Substitutions in an 88-residue minibinder against the Nostoc CopG domain-containing protein

The target is the ribbon-helix-helix protein CopG domain-containing protein from Nostoc; the sequence shown may be one domain of it.

Target sequence: MKSKESISYNTDPATMSSAVIAATAMGVSIEEIVRRAIREFASSLQSETRNCKEGRSKATTVYIYDEPTKRILQDTVTRTHLTKSTVVHKCLKKYLECYKLQIKQELEMLKDRLDRAAEVLAA

Starting design, the first running best: DDDDDDVLLLLKFLRKIVDILMKMVDKNNLEYFEEDVKDQVKDYIKNVPKSNSKKIIYIILEEFAEVRSKPFNNFFKNIIKAIRKKLK

This is the structural model for those sequences.
């Protein structure tokens, strides 16, 4: 899989902040968070009579390299009549809510690691 | 021992950054994150002595920056840049 495709999507500031934190906590790129969100939650999205963009700000660009994720995204757009941007946004929100506790647990582990290193240096 | 003190100061700084990130998860507020991080960077820069361990500090900061998302990597890069400027 050699081609890069970029997807610009809009999200609200709170969702963007949570995605950055999730990527930091899990030690992966934000693109990987977005791919995971699409793969897991795109099938749960339903058709809507309108696309909603309220509360969204700057577009963020995501590179999706893998064909399975691209296909899931396109199939979801076809099924739901949502834009690619809206599909990404909704999947990301579902992912971040679903994994909020795991994200907090990973941050606690980072905190404990830093605390233990500080204790060793102080001894 | 001066090297140990500088590393300890860095670890305490990073610990406070993690605390801010945990608060941000609870609040979903990017503006709160940026303001608190700026305050911690200012405090760290004021207290960083010149140290033979600064190469180790840069390695640790770069390791954290390389595994993070592009927007968050900009915050870490700015922190690293400010620390390098102080330690030159």
């Amino acid at each position: 899989m050699k081609s890069k495709e970029s997807i610009s999507y809009n999200t609200d500031p709170a969702t963007m902040s949570s995605a950055v934190i999730a990527a930091t906590a899990m030690g992966v790129s934000i693109e990987e968070i977005v791919r995971r969100a699409i793969r897991e939650f795109a099938s749960s999205l339903q058709s809507e009579t309108r696309n909603c963009k309220e509360g969204r700000s700057k577009a963020t660009t995501v590179y999706i390299y893998d064909e399975p994720t691209k296909r899931i995204l396109q199939d979801t757009v076809t099924r739901t009549h949502l834009t690619k941007s809206t599909v990404v946004h909704k999947c990301l929100k579902k992912y971040l809510e679903c994994y909020k506790l795991q994200i907090k647990q990973e941050l606690e582990m980072l905190k404990d690691r830093l605390d233990r290193a500080a204790e060793v240096l102080a001894a | 021992d001066d090297d140990d003190d500088d590393v300890l100061l860095l670890l305490k700084f990073l610990r406070k950054i993690v605390d801010i990130l945990m608060k941000m998860v609870d609040k979903n507020n990017l503006e709160y994150f940026e303001e608190d991080v700026k305050d911690q960077v200012k405090d760290y820069i004021k207290n960083v002595p010149k140290s033979n361990s600064k190469k180790i500090i840069y390695i640790i900061l770069e390791e954290f920056a390389e595994v993070r998302s592009k927007p968050f990597n900009n915050f870490f890069k700015n922190i690293i840049k400010a620390i390098r400027k102080k330690l030159k």

All structures and binding outcomes below are computed; no laboratory affinity measurement supports them.

Mutant 1. L8Q+L14H comes out behind the starting design in the prediction, so the starting design remains the running best. Both positions lie on the binder's first helix. In the starting design, L8 rests against the target's A118 and L14 against its L114, two contacts between nonpolar side chains. With glutamine and histidine in place, the model settles on no reliable placement for the binder, so no new contacts can be read. Histidine is more polar than leucine and probably suits the oily L114 less well, but the two substitutions are not separated.

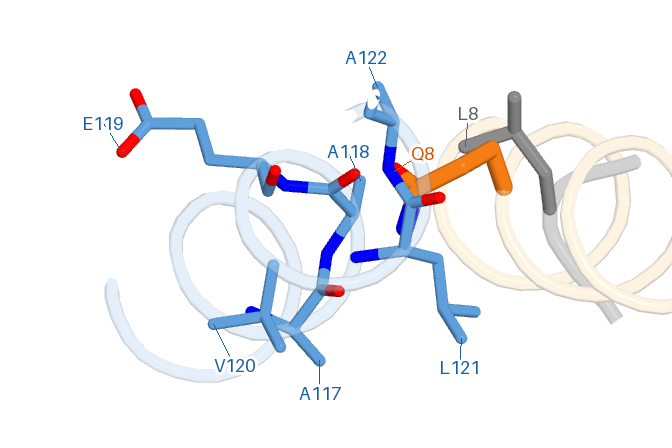
Close-up of L8Q, with the variant laid onto the earlier design's pose: the old side chain is gray, the new one orange, and the target's residues, A117, A118, E119, V120, L121 and A122, are blue. Only one of the repeated predictions is pictured each time, with dashes for its possible hydrogen bonds; the text goes by what most predictions agree on, which may be fewer bonds.

Mutant 2. N28D+F75V brings a large predicted gain over the starting design and becomes the new running best; both substitutions are carried forward. N28 sits in the loop after the binder's first helix, where it packs against the target's A14 and hydrogen-bonds to S18. D28 keeps the S18 bond and adds a salt bridge with the target's K100. F75, on the fourth helix, has no steady target contact, and V75 only grazes A25. The binder also shifts in its modelled pose: D4 now packs on the target's L121 and P71 on Y99 and I103, while F72 leaves T24. An acidic side chain facing a lysine is a likely contributor, though the shift and the second substitution may matter as well.

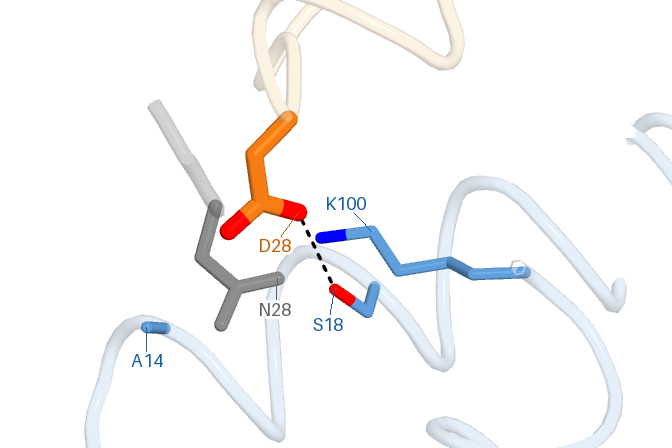
Close-up of N28D, with the target's A14, S18 and K100 drawn.

Mutant 3. M24I+N74Y is predicted to impair binding relative to the running best, which is kept. M24, near the end of the binder's first helix, packs on the target's I21, and isoleucine does the same. N74, on the fourth helix, packs on the target's M26, whereas tyrosine finds no steady partner. Elsewhere, F64 loses its contact with L114 and F72 its contact with L107. Tyrosine is much larger than asparagine and may simply not fit in its place.

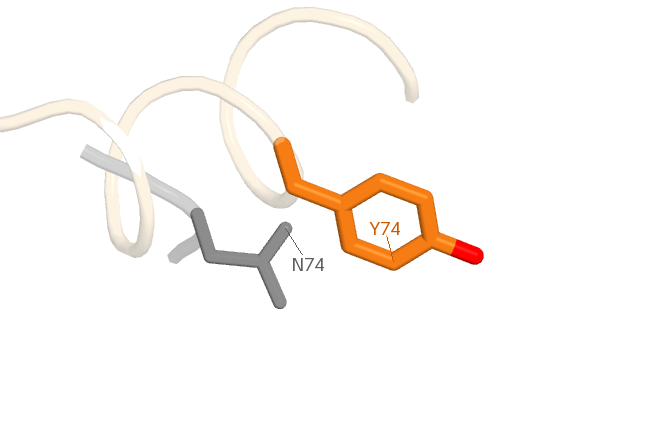
Close-up of N74Y, with the old binder laid onto the new pose; no target residue is close enough to be drawn.

Mutant 4. For R15M+Y32F, predicted affinity is lower, and the running best is unchanged. R15 lies midway along the first helix, packing on the target's K111 and L114 and forming a salt bridge with D115, although its charge also sits close to that of K111. M15 still packs on L114 and D115 but has no charge with which to pair. Position 32, in a loop, lacks a steady target contact before and after. D19 gains a salt bridge with K111, R68 packs on L110, and N73 forms a backbone-to-backbone hydrogen bond with A25, while P71 leaves Y99. The lost charge pairing with D115 is a plausible cause, evidently not offset by these gains.

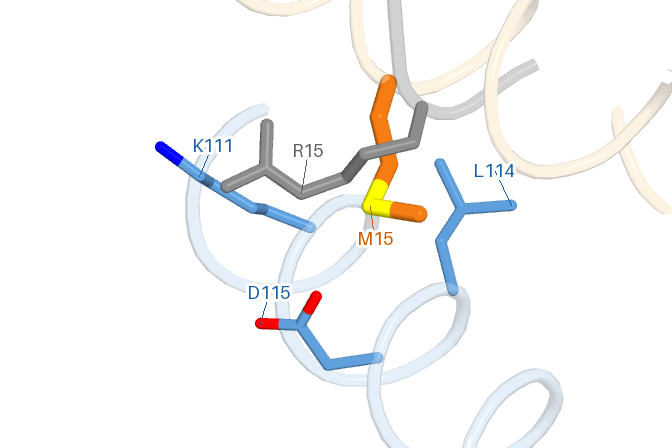
Close-up of R15M, with the target's K111, L114 and D115 drawn.

Mutant 5. V7I+F64H gives a large predicted loss, so nothing is carried forward. V7, on the binder's first helix, packs on the target's L121; F64, on the third helix, packs on L110 and L114. The variant has no dependable modelled pose, which leaves the new contacts unknown. Valine to isoleucine is a mild change, while histidine is more polar than phenylalanine and is probably less at home beside two leucines. The pair is tested only together, so that reading stays tentative.

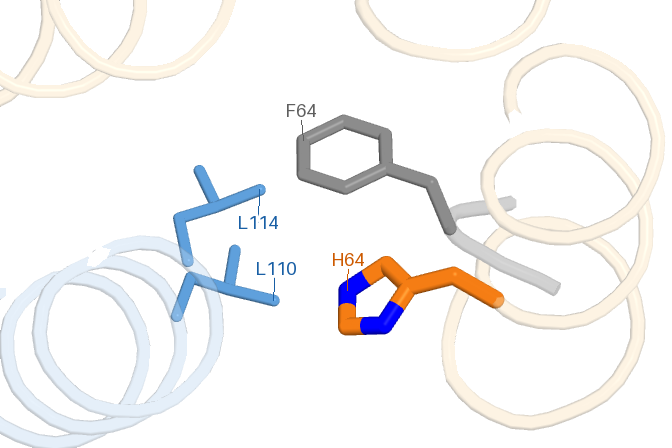
Close-up of F64H, with the variant laid onto the earlier design's pose and the target's L110 and L114 drawn.

Mutant 6. V18L+I20L falls behind the running best in the prediction and is not kept. V18, on the first helix, packs on the target's L107 and K111. The longer L18 gives up L107 but reaches L110, K111 and L114. Position 20 makes no steady target contact with either side chain. D19 also gains a salt bridge with K111, and M22 packs on K104. On paper the interface looks no poorer, so the contacts do not explain this result.

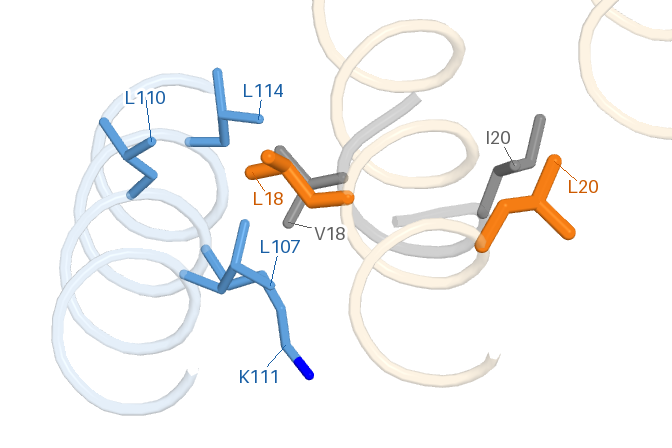
Close-up of V18L and I20L, with the target's L107, L110, K111 and L114 drawn.

Mutant 7. L21K+D26W is expected to hurt binding badly, and the running best stands. L21, on the first helix, packs on the target's L107, while D26, at the end of the same helix, only brushes K104. The variant yields no trustworthy pose, so neither new side chain can be assigned a contact. Placing lysine's charge against a leucine is one likely problem; replacing an acidic residue near K104 with a large uncharged one may be another.

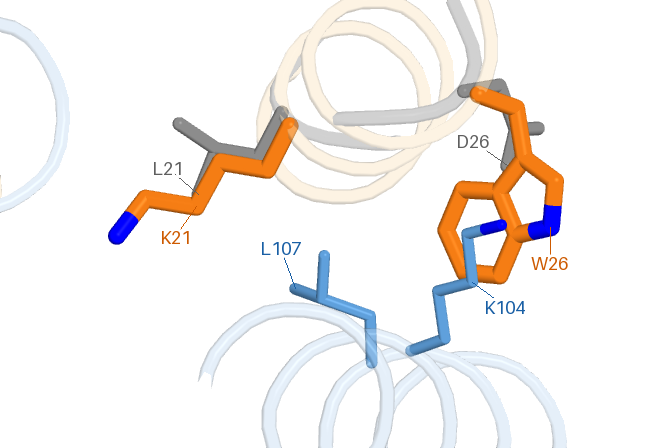
Close-up of D26W and L21K, with the variant laid onto the earlier design's pose and the target's K104 and L107 drawn.

Mutant 8. L21K+N74S also has lower predicted affinity than the running best, which remains in place. Here K21 does have a modelled contact, still packing on the target's L107. S74 loses the contact that N74 makes with M26. Around them, L30 gains K100, E31 gains I21 and P71 gains A25, but M24 leaves I21, D28 loses its hydrogen bond to S18 and P71 leaves I103. A charged lysine against L107 and a shorter side chain at position 74 are both reasonable suspects, and the data do not choose between them.

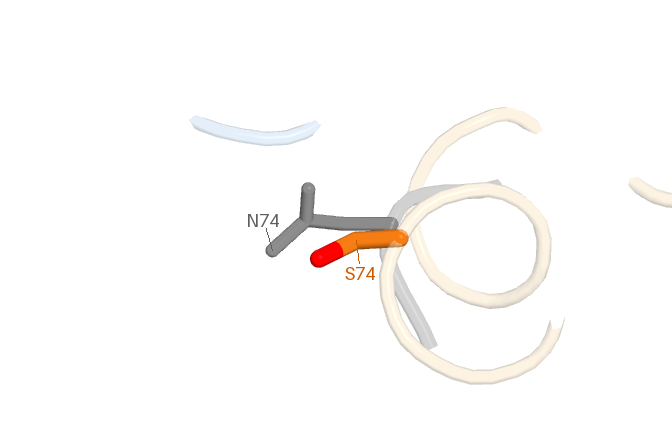
Close-up of N74S, with the old binder laid onto the new pose; no target residue is close enough to be drawn.

Mutant 9. A large predicted loss follows from L14I+F64M, and both substitutions are dropped. L14 packs on the target's L114, and F64 packs on L114 and L110, so the two positions share a neighbor. No reliable pose emerges for the variant. Both replacements are nonpolar, so polarity cannot be the reason; the changed shapes of the side chains around L114 may be, but this remains a guess.

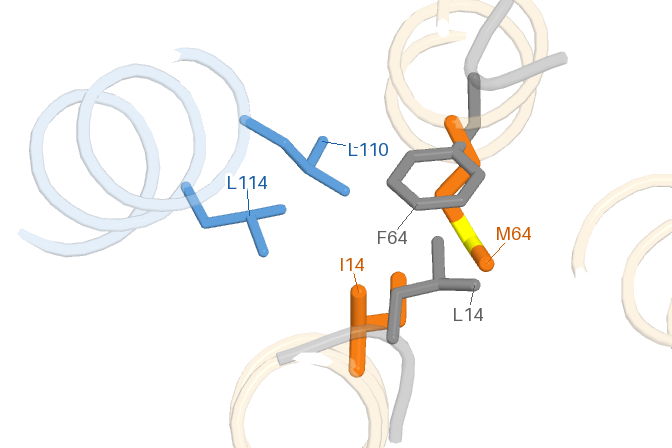
Close-up of L14I and F64M, with the target's L110 and L114 drawn.

Mutant 10. E31D+F64H comes out far behind in the prediction, leaving the running best as it was. E31, in the loop after the first helix, has no steady target contact, and aspartate keeps its negative charge. F64 packs on the target's L110 and L114. Once more the model fails to place the variant reliably. Because the change at position 31 is mild and away from any steady contact, suspicion falls mainly on the more polar histidine at position 64, without proof that it acts alone.

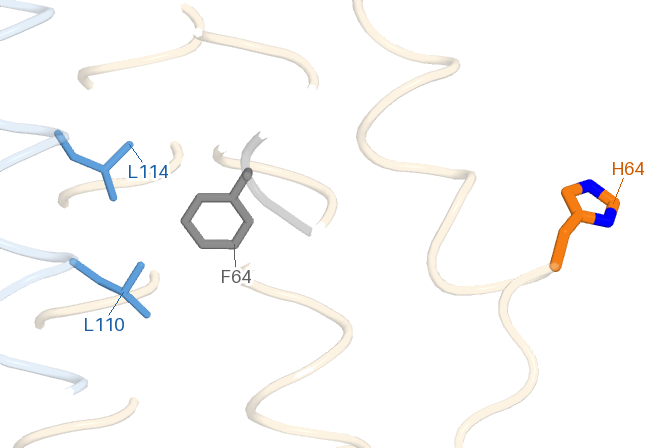
Close-up of F64H, with the variant laid onto the earlier design's pose and the target's L110 and L114 drawn.

Mutant 11. L8R+P71L is predicted to improve binding and becomes the running best, with both substitutions carried forward. At position 8 contact is given up: L8 packs on the target's A118 and L121, while R8 only skims L121. At position 71, in the loop before the fourth helix, P71 packs on Y99 and I103; L71 keeps both, adds Q102 and makes a backbone hydrogen bond to Y99. The added contacts make L71 the likelier source of the gain, though the pair is not split.

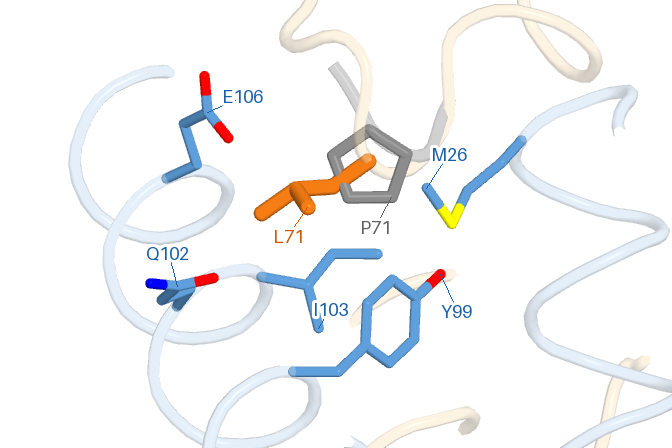
Close-up of P71L, with the target's M26, Y99, Q102, I103 and E106 drawn.

Mutant 12. With V67S+F72D the prediction is a large loss, and the running best is retained. V67, on the third helix, lightly touches the target's L110 and R113. F72, in the following loop, packs on I103, E106, L107 and L110. The variant has no reliable pose. Aspartate brings a negative charge to a mostly nonpolar patch that also holds the acidic E106, a probable reason for the loss, while the smaller, polar serine may add to it.

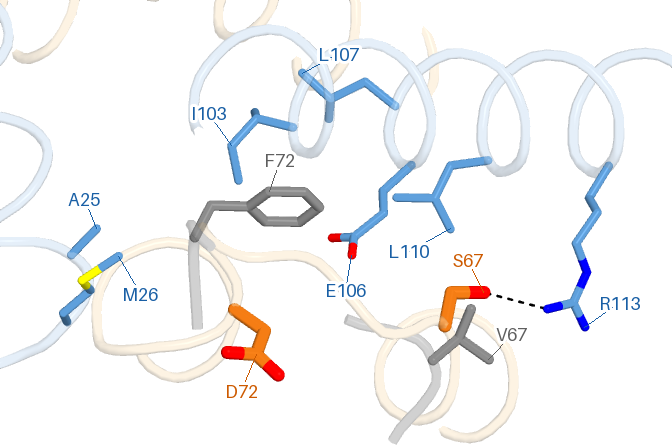
Close-up of F72D and V67S, with the target's A25, M26, I103, E106, L107, L110 and R113 drawn.

Mutant 13. R15Y+F72L comes out ahead in the prediction and is the new running best, so both substitutions are carried forward. R15 packs on the target's K111 and L114 and pairs with D115. Y15 gives up the salt bridge but hydrogen-bonds to D115 and to the backbone of L114 and D115, while still packing on L114. L72 keeps only I103 from F72's four partners. Elsewhere, V25 packs on K100, K27 forms a backbone hydrogen bond to K100 and N29 packs on A14, while V18 leaves K111. Tyrosine can hydrogen-bond without placing a positive charge near K111, which may favor it, but the effect of each substitution is not isolated.

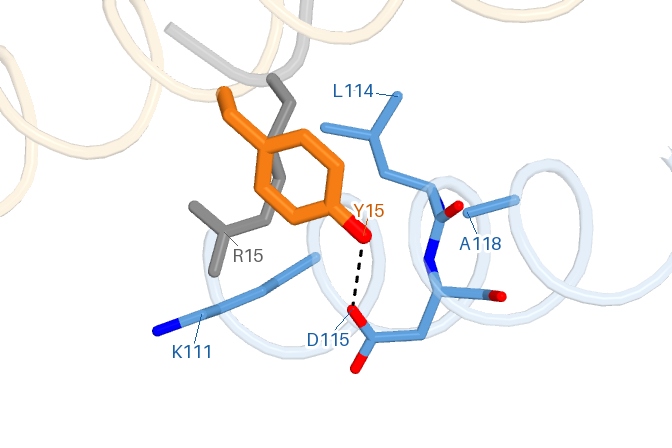
Close-up of R15Y, with the target's K111, L114, D115 and A118 drawn.

Mutant 14. N29T+V75W is predicted to weaken binding greatly and is set aside. N29, in the loop after the first helix, packs on the target's A14; threonine makes no steady contact. V75, on the fourth helix, packs on A25 and shares a backbone-to-backbone hydrogen bond with it, and W75 loses both. M24 also leaves I21, and L30 leaves A22 and K100. Tryptophan is far bulkier than valine and probably cannot sit as close to A25.

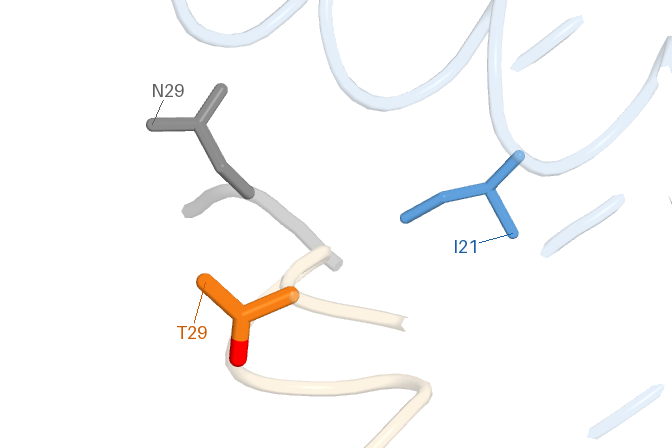
Close-up of N29T, with the old binder laid onto the new pose and the target's I21 drawn.

Mutant 15. K70E+N73K carries a large predicted loss, and the running best holds. K70, in the loop before the fourth helix, slightly touches the target's M26, and E70 packs on it more firmly. N73, at the start of that helix, grazes A25 and M26, but K73 has no steady contact. Other changes run both ways: D28 gains a salt bridge with K100, R68 a backbone hydrogen bond to E106 and L71 a contact with A25, while M24 leaves I21 and both K27 and D28 lose backbone hydrogen bonds to K100. These mixed contacts do not account for so large a drop.

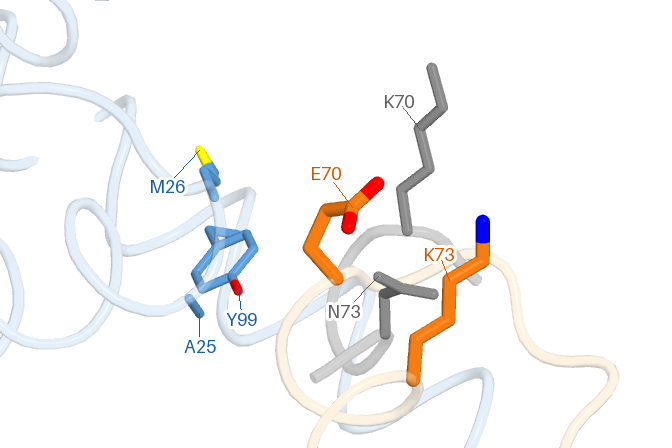
Close-up of K70E and N73K, with the target's A25, M26 and Y99 drawn.

Mutant 16. M22E+N74A is expected to hurt binding strongly, so the running best does not change. M22, on the first helix, packs on the target's L107; E22 still does, and adds a salt bridge with K111. N74 loses much more: its side chain hydrogen-bonds to the backbone of T24, its backbone bonds to that of A25, and it packs on M26 and G27. A74 has no steady contact. F64, E66 and R68 gain backbone hydrogen bonds, the first two to R113 and the third to E106, but M24 leaves I21, K27 loses its bond to K100 and N29 leaves A14. Alanine's side chain cannot hydrogen-bond, which probably contributes.

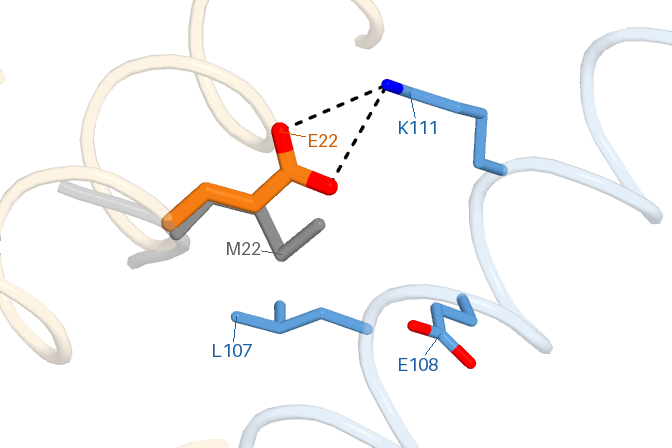
Close-up of M22E, with the target's L107, E108 and K111 drawn.

Mutant 17. V67A+L72V is far behind the running best in the prediction, and neither substitution is kept. V67 packs on the target's L110 and R113, whereas A67 just reaches E106. L72 packs on I103, and V72 moves to L107. D28 gains a salt bridge with K100 and a backbone hydrogen bond to S17, and R68 gains one to E106; in exchange, V18 leaves L107 and the backbone bonds of K27 and D28 to K100 disappear. Both new side chains are smaller and probably fill the nonpolar surface less well.

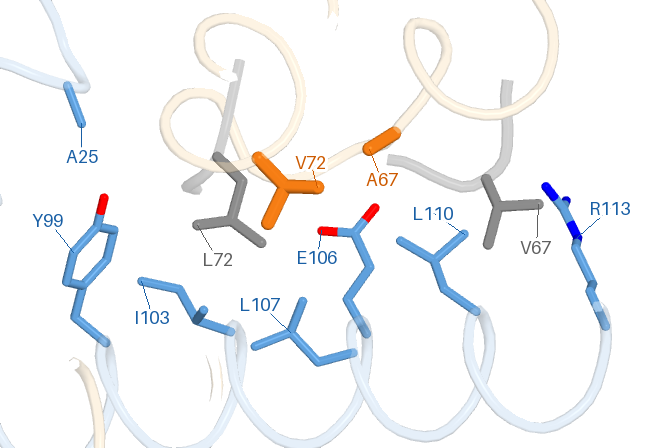
Close-up of L72V and V67A, with the target's A25, Y99, I103, E106, L107, L110 and R113 drawn.

Mutant 18. N29W+E63Y brings another large predicted loss, and the running best stays. N29 packs only on the target's A14. W29 touches S18, I21, Y99, K100 and I103 and makes a backbone hydrogen bond to S17. On the third helix, E63 barely meets R113, while Y63 packs on it. L30 gains A14 and D28 a salt bridge with K100, but D4 leaves L121, V25 leaves K100 and K27 loses its backbone bond to K100. The bulk of tryptophan may disturb the neighboring contacts, so that more contact at one position does not mean stronger predicted binding.

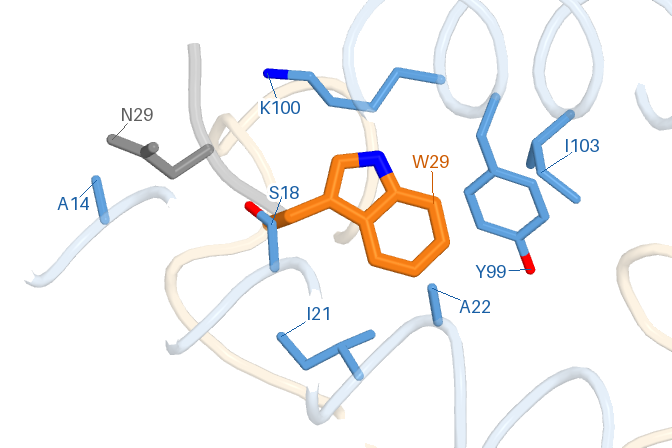
Close-up of N29W, with the target's A14, S18, I21, A22, Y99, K100 and I103 drawn.

Mutant 19. L71I+N73I is predicted to impair binding, and the running best is kept. L71 packs on the target's Y99, Q102 and I103 and has a backbone hydrogen bond to Y99. I71 keeps the packing on Y99 and gains A25, but loses the rest. N73's light touch on A25 and M26 vanishes with isoleucine. R68 and S69 gain hydrogen bonds to E106 and K70 packs on A25, while M24 and F33 leave I21 and L30 leaves A22. Isoleucine is as oily as leucine but differently shaped, which may explain the poorer fit at position 71.

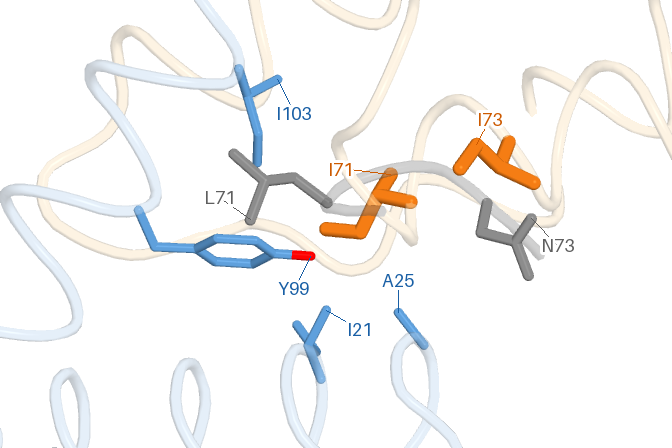
Close-up of L71I and N73I, with the old binder laid onto the new pose and the target's I21, A25, Y99 and I103 drawn.

The overall best is the running best set by mutant 13. It carries L8R, R15Y, N28D, P71L, F72L and F75V, and its predicted affinity is far higher than that of the starting design.

Final design: DDDDDDVRLLLKFLYKIVDILMKMVDKDNLEYFEEDVKDQVKDYIKNVPKSNSKKIIYIILEEFAEVRSKLLNNVFKNIIKAIRKKLK

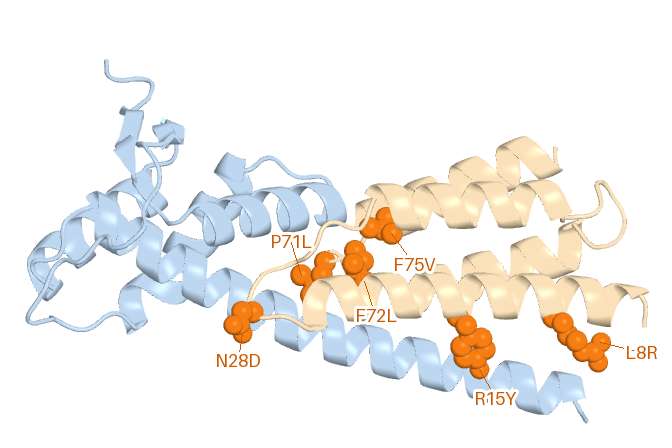
The whole final complex, with the target pale blue, the binder pale orange, and the side chains that differ from the start shown as orange spheres.

What this target wants from a binder, as far as the predictions go, is first a nonpolar face on the first helix. V7, L11, L14, V18, L21 and M22 line up along the target's L107, L114, A117, A118 and L121. Lysine at position 21 accompanies a predicted loss both times it appears, as does each replacement of L14. F64 and V67 extend this surface over L110, and the predictions favor keeping both: histidine or methionine at 64, and serine or alanine at 67, appear only in losing pairs. Position 72 favors leucine, with aspartate and valine both in pairs that lose heavily.

Polar groups are favored at particular places. Tyrosine at position 15 can hydrogen-bond near D115, aspartate at 28 sits close to K100, and asparagine at 74 bonds to the stretch around T24 and A25. Asparagine is also the favored choice at 29, where neither threonine nor tryptophan helps. Leucine at 71 suits Y99, Q102 and I103, and valine at 75 sits against A25, where tryptophan does not. Position 8 tolerates arginine in the best design, although its contact there is slight.

The predictions advise against charge facing L107 or the I103 to L110 patch, against tryptophan at 29 or 75, and against judging a design by how much it touches. Since every mutant combines two substitutions, these position-by-position preferences remain inferences.